The binder covered a patch of GrdX, a protein from Proteinivoraceae, made of one face of a helix and a neighbouring loop. Along the helix, acidic side chains bordered a mostly hydrophobic stretch, while the loop mixed nonpolar and polar residues.

The target sequence was: MLVITNNCMVEEHCYNRKITIIKVETLMEVLIKGRDLVHKNYNLLNHPLCTSIKPYPNLYKTILLEEGERVDFASVNLIENAIGVAKKFAEREMVALSNDVLKDYQLIDYGVFLETIK

The starting binder, a helical miniprotein of 64 residues, was: SHKSKEEIEELQKEVDKMSKEENFELMYEVFKEFGLEEQYEHLKKVFPGKINFYFKKIIRILYH

Structure prediction before any mutation:
Amino acid sequence: MLVITNNCMVEEHCYNRKITIIKVETLMEVLIKGRDLVHKNYNLLNHPLCTSIKPYPNLYKTILLEEGERVDFASVNLIENAIGVAKKFAEREMVALSNDVLKDYQLIDYGVFLETIK
Amino acid sequence: SHKSKEEIEELQKEVDKMSKEENFELMYEVFKEFGLEEQYEHLKKVFPGKINFYFKKIIRILYH
């Protein structure tokens, strides 16, 4: 299992459990790194939009991957759709988010990650 | 659909009094209000324990 995240709570958990991780800084970097690996025969283990709440994408994102033998078209479709959603949001003028709301997004991403790896 | 800080806090207090089943029913109606039924169905499958804790956060995100 390989984890890509911009969430430091997920990063700390993966370090403590010796889970292979790629830490990046932004939502878009998580998705683009995930796409690169999907084209290198990794399969998505989770839905990259499961915690995205329109019109407010979750700025914290964790994706899980597993090495496969060939390109998985279901994973390609999921990651391309997620990138499309993120691009549309990036073209909008962003409202400043309070620290409370940023923390809320982070905790939701972390909580869903913990349930996914059980 | 915006709510004041006071309205958000009052709804969060109601969430703390609700059962797990009541919270899932309210959460569906909140997601539906914002056109997010598909996202609700995805989250329901993997939703963390302590639903009232996470639902209070979702309320703040959606209504702020």

The target's helix ran from D100 to E115 at this site, and its loop from C50 to P55. All structures were computed, and each change in binding reflects a model's assessment of the interface, with nothing measured. Every variant carried two substitutions in the binder and was compared with the template, the best design up to that point.

The first variant, F47Y with R60H, was predicted to impair binding severely. In the binder's third helix, F47 had only grazed the target's E115, while R60 in the fourth helix had formed a salt bridge with the target's D104. Histidine is shorter than arginine and mostly uncharged, so losing that bridge was a plausible cause, although the new hydroxyl at 47 may also have mattered. The model could not place this variant reliably.

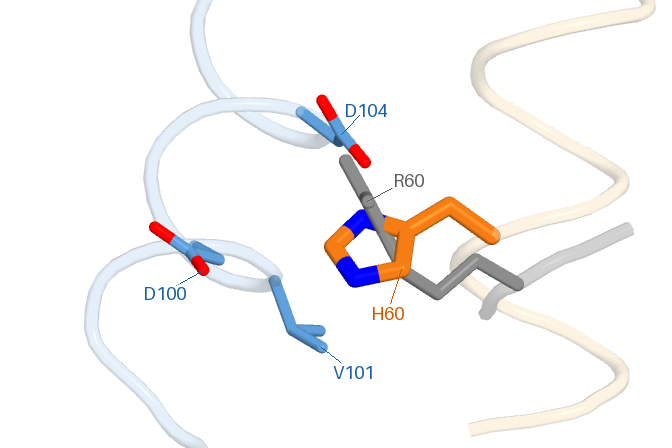
R60H is shown near the target's D100, V101 and D104, with the old side chain gray, the new one orange and target residues blue. Here and below, any dashes link polar atoms that lie close in one sampled model; the text counts only contacts that most of the models share.

N23Q with Q39E came out behind in the prediction. The binder's N23, in the second helix, had no steady contact with the target, and its Q39, in the third, had brushed the target's C50 and S52. One substitution lengthened an amide and the other added a negative charge. With no dependable pose for the variant, the contacts did not explain the decline.

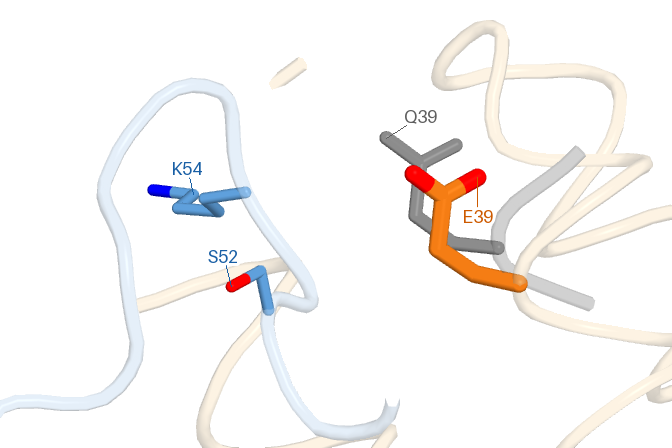
Q39E is shown beside the target's S52 and K54.

Pairing Q39M with F53Y was also predicted to impair binding. Methionine removed the polar amide next to the target's loop, and tyrosine added a hydroxyl to a fourth-helix ring that had lightly touched the target's L107. Either might have been a poor match for its surroundings, but the variant's position on the target was uncertain.

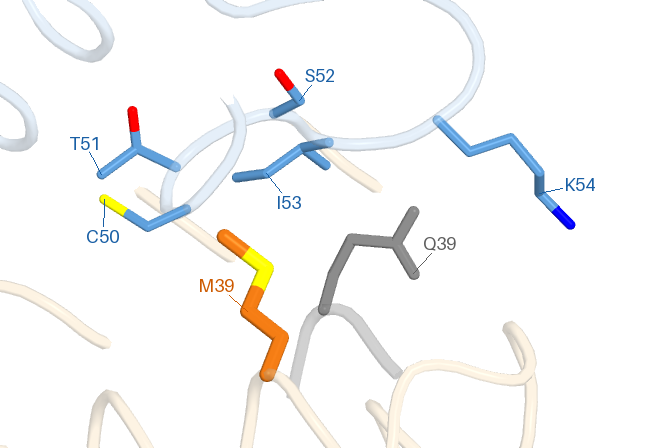
Q39M is shown with the target's loop from C50 to K54.

Y54L with R60Y fell far behind in the prediction. The binder's Y54, in the fourth helix, had lain against the target's I108 and G111, where the absence of a side chain on glycine leaves room for a broad ring. Leucine offered less surface, and tyrosine at 60 had no charge to pair with the target's D104. No reliable pose emerged, though both replacements of R60 were consistent with a need for that salt bridge.

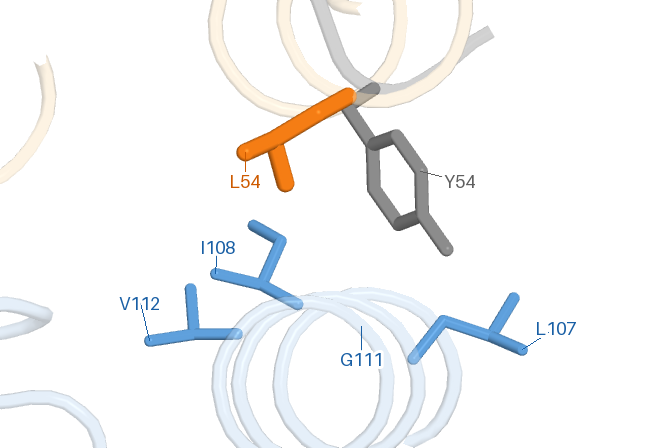
Y54L is shown with the target's L107, I108, G111 and V112.

For P48G with K57E, the model predicted a large loss of binding. The binder's P48, in the loop before the fourth helix, had rested on the target's G111, V112 and E115. Its K57, within that helix, had packed against the target's D104 and L107 and formed another salt bridge with D104. Glutamate would be expected to repel that aspartate, and glycine could have loosened the loop. The variant had no trustworthy pose in which to check either idea.

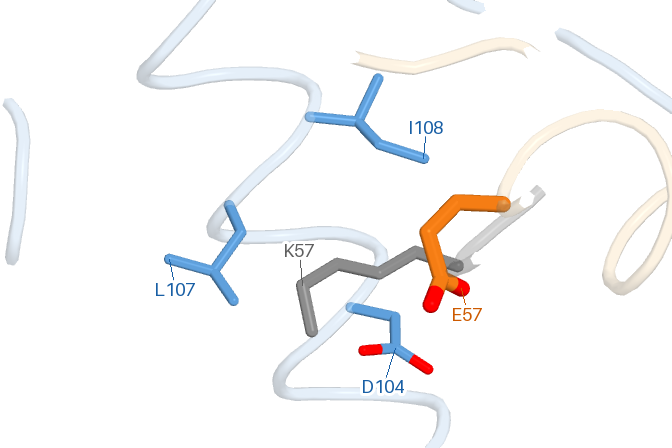
K57E is shown near the target's D104, L107 and I108.

Q39E with F47L was predicted to improve binding. The binder's E39 still skimmed the target's S52, and L47 lightly touched the target's V112 as well as E115. Elsewhere, the binder's H42 lost its packing against the target's H47, and L43 its packing against C50. These contacts gave no clear reason for the gain, though leucine may have fitted the helix face more easily than a rigid ring. Since Q39E had earlier been part of a losing pair, its effect evidently had to be read with its partner. This variant became the template.

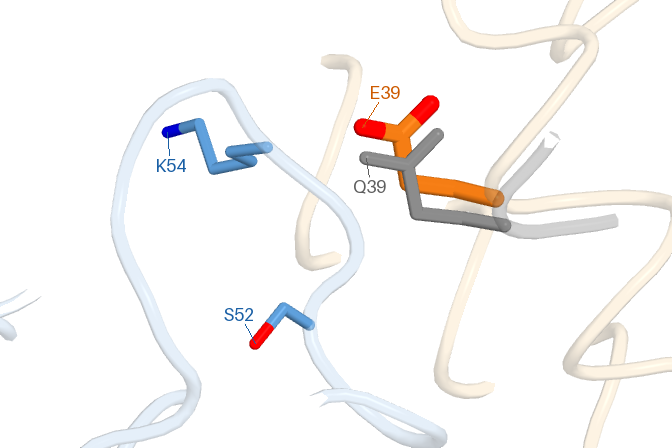
Q39E is shown with the target's S52 and K54.

L36N with I61V came out ahead in the prediction. In the loop between the binder's second and third helices, N36 kept leucine's packing against the target's I53 and K54 and added a hydrogen bond to the K54 backbone. The neighbouring G35 gained a backbone hydrogen bond to the same lysine, and the binder's F34 settled on the target's P55. In the fourth helix, the smaller V61 still met the target's D104 and Y105 and now reached I108, as did the binder's I58. The pair seemed to seat the binder more closely on both loop and helix, and both substitutions were carried forward.

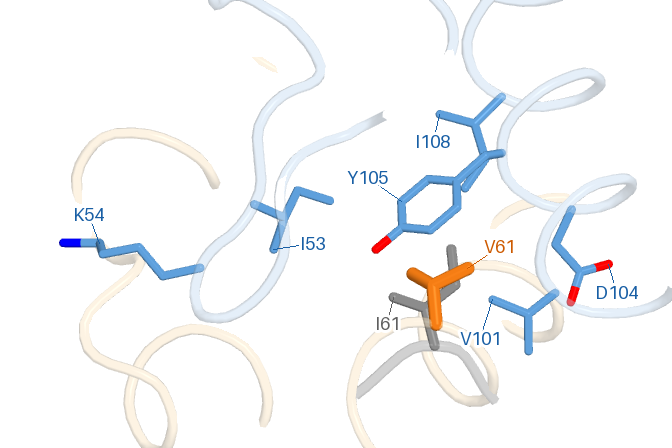
I61V is shown with the target's V101, D104, Y105 and I108, along with I53 and K54.

V61Y with H64V was predicted to weaken binding sharply. The binder's V61 had fitted against the target's D104, Y105 and I108, and its terminal H64 had lain on the target's Y56 and V101. A tyrosine was probably too bulky for a site that had accepted isoleucine and valine, while valine at 64 gave up the flat ring. The model found no convincing placement.

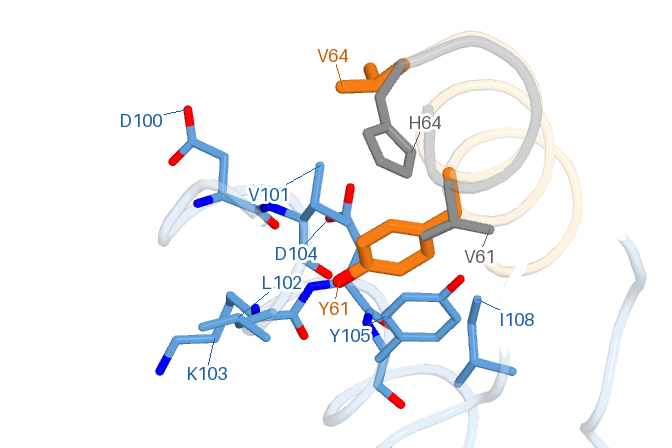
V61Y and H64V, laid onto the earlier design's pose, are shown with the target's D100 to Y105 and I108.

F31L with E39A came out behind the template in the prediction. The binder's F31, in the second helix, had packed against the target's I53, which leucine only grazed. Alanine at 39 lost glutamate's light contacts with the target's S52 and K54. The hydrogen bond from the binder's G35 to K54 also disappeared, as did the packing of its P48 on the target's G111. Shortening both side chains appeared to slacken the hold on the loop.

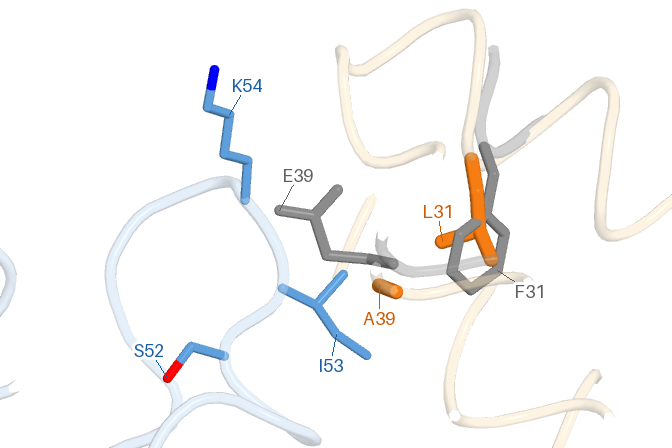
E39A and F31L are shown with the target's S52, I53 and K54.

Binding was likewise predicted to suffer with L62V and H64K. Near the end of the binder's fourth helix, L62 had packed on the target's I53, whereas the shorter valine met P55. Lysine at 64 merely brushed the target's Y56, S98 and V101, where histidine had rested firmly on Y56 and V101. The binder's N36 gained a hydrogen bond to the target's K54 and its V46 reached E115, but P48 and I58 came away from the target's G111 and I108. The new contacts apparently did not repay the lost packing.

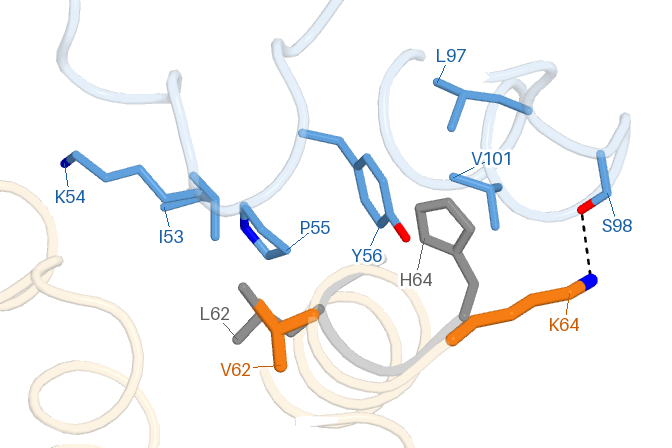
H64K and L62V are shown with the target's I53 to Y56, L97, S98 and V101.

V46Y with L47Q dropped far behind in the prediction. Both positions lay in the binder's third helix, where V46 had packed on the target's V112 and L47 had lightly touched V112 and E115. The variant could not be positioned with confidence. A bulky ring beside a polar amide may have been a poor cover for the target's small hydrophobic valine.

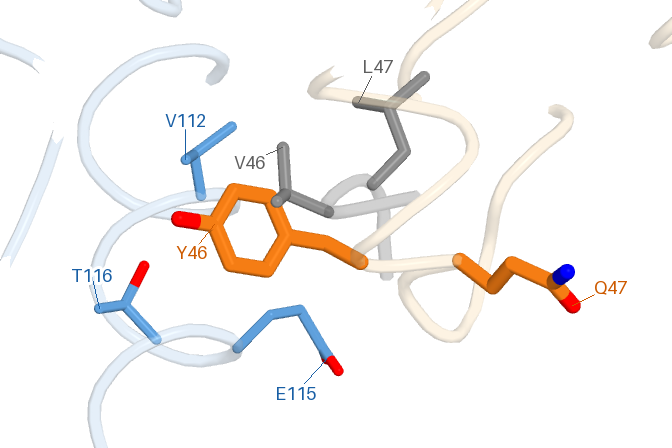
V46Y and L47Q are shown with the target's V112, E115 and T116.

H42F with P48A was predicted to strengthen binding. In the binder's third helix, H42 had packed on the target's C50, and phenylalanine spanned both C50 and V112, a nonpolar pairing well suited to its ring. A48 lost proline's contact with the target's G111, and the binder's F31 left I53, but its V46 now packed on E115 and L47 on V112. The gain may have come from the new ring, from a resettled loop, or from both. The pair entered the template.

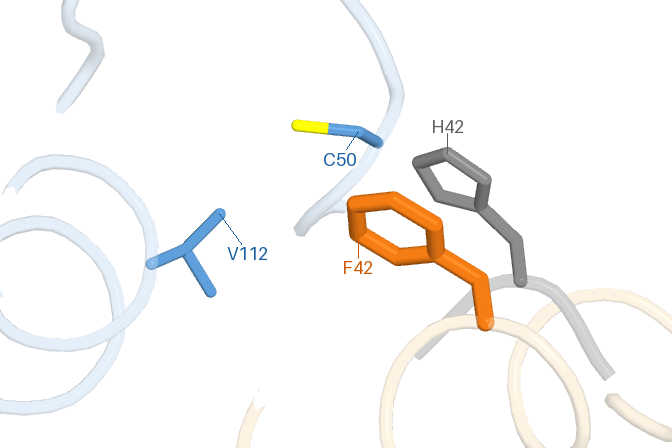
H42F is shown with the target's C50 and V112.

E14K with K44S came out ahead in the prediction. Neither position, in the binder's first and third helices respectively, touched the target steadily before or after. The binder's F31 regained its packing on the target's I53, but direct contacts could not explain how the substitutions helped. Both were kept.

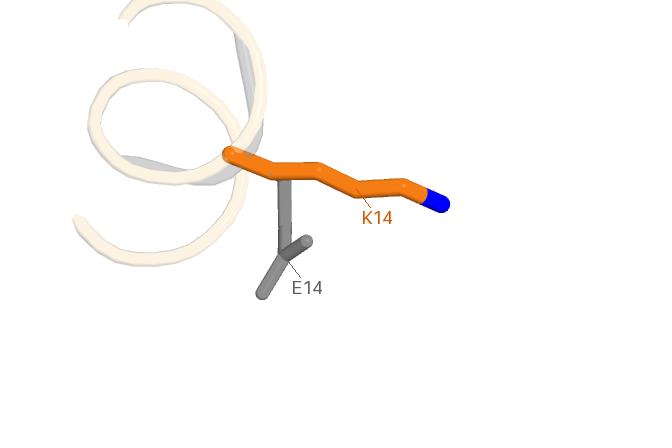
E14K is shown, with no target residue close enough to be drawn.

The predicted binding deteriorated greatly with L43Y and L62Q. The binder's L43, in the third helix, had lightly touched the target's C50, T51, I53 and V112, between loop and helix, and tyrosine may have overfilled that space. Glutamine at 62 would have presented a polar amide where leucine had covered the target's I53. Without a reliable pose, both explanations remained tentative.

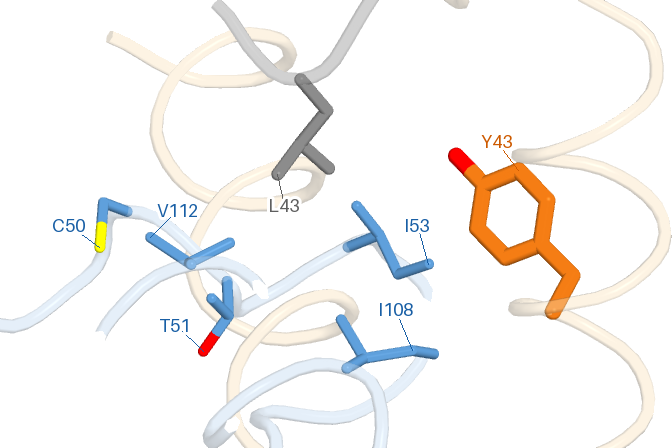
L43Y, laid onto the earlier design's pose, is shown with the target's C50, T51, I53, I108 and V112.

L47T with L62Y also finished far behind in the prediction. The binder's L47 had by now packed on the target's G111 and V112, and the shorter, polar threonine made no steady contact. Y62 kept the contact with the target's I53 and added K54, but the binder's F31 and N36 both came off I53, and N36 lost its hydrogen bond to the K54 backbone. The larger ring may have displaced its neighbours from the loop.

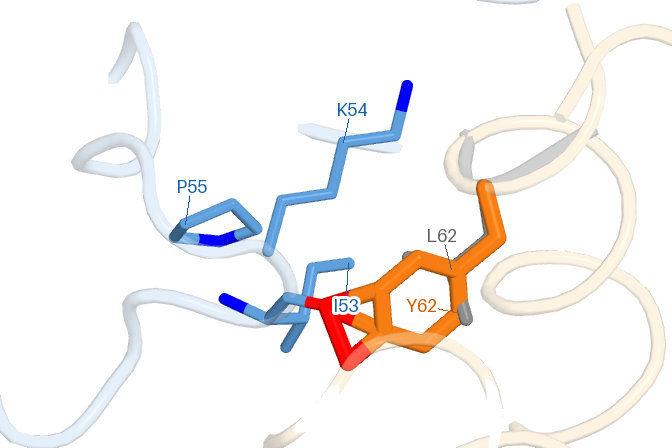
L62Y is shown with the target's I53, K54 and P55.

G35A with F53T was predicted to impair binding heavily. A35 preserved the binder loop's backbone hydrogen bond to the target's K54, and T53 lost only a light contact with the target's L107, so the contacts did not account for so large a decline. Alanine might have strained a turn suited to glycine, or the phenylalanine might have supported the binder's own fold.

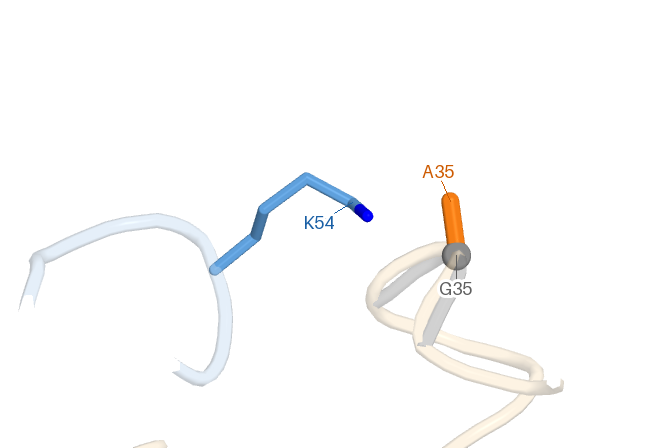
G35A is shown beside the target's K54.

The best design overall was the template formed by adding E14K and K44S, which also carried Q39E, F47L, L36N, I61V, H42F and P48A. It came out far ahead of the starting binder in the prediction, with a confidently modelled interface.

Its sequence was: SHKSKEEIEELQKKVDKMSKEENFELMYEVFKEFGNEEEYEFLSKVLAGKINFYFKKIIRVLYH

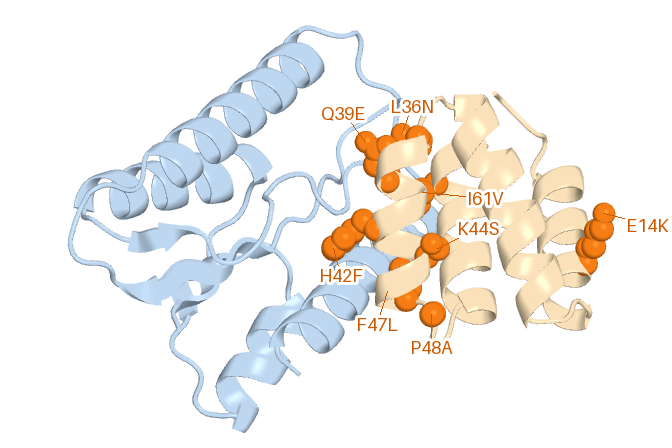
The final complex is shown with the target pale blue, the binder pale orange and the side chains that differ from the start as orange spheres.

The predictions favored a binder that held both the target's loop and its helix, although the paired substitutions left each position's share uncertain. At the loop, they favored hydrophobic side chains around the target's I53, supplied by the binder's F31, I58 and L62, with F34 on the target's P55. The target's K54 was best met with polar partners: hydrogen bonds from the binder's G35 and N36, and a salt bridge from E39.

On the helix, the predictions favored nonpolar cover for the target's V112 from the binder's F42, V46 and L47, the binder's Y54 ring over the target's G111, and a compact V61 against the target's Y105 and I108. Near the target's D104 they favored positive charge, with the binder's R60 forming the salt bridge and K57 alongside, while H64 rested on the target's V101. The changes to avoid, judging by the pairs that fell behind, were removing or reversing those charges, placing tyrosine at binder positions 43, 46, 61 or 62, making 47 or 62 polar, and replacing the binder's G35 or F53.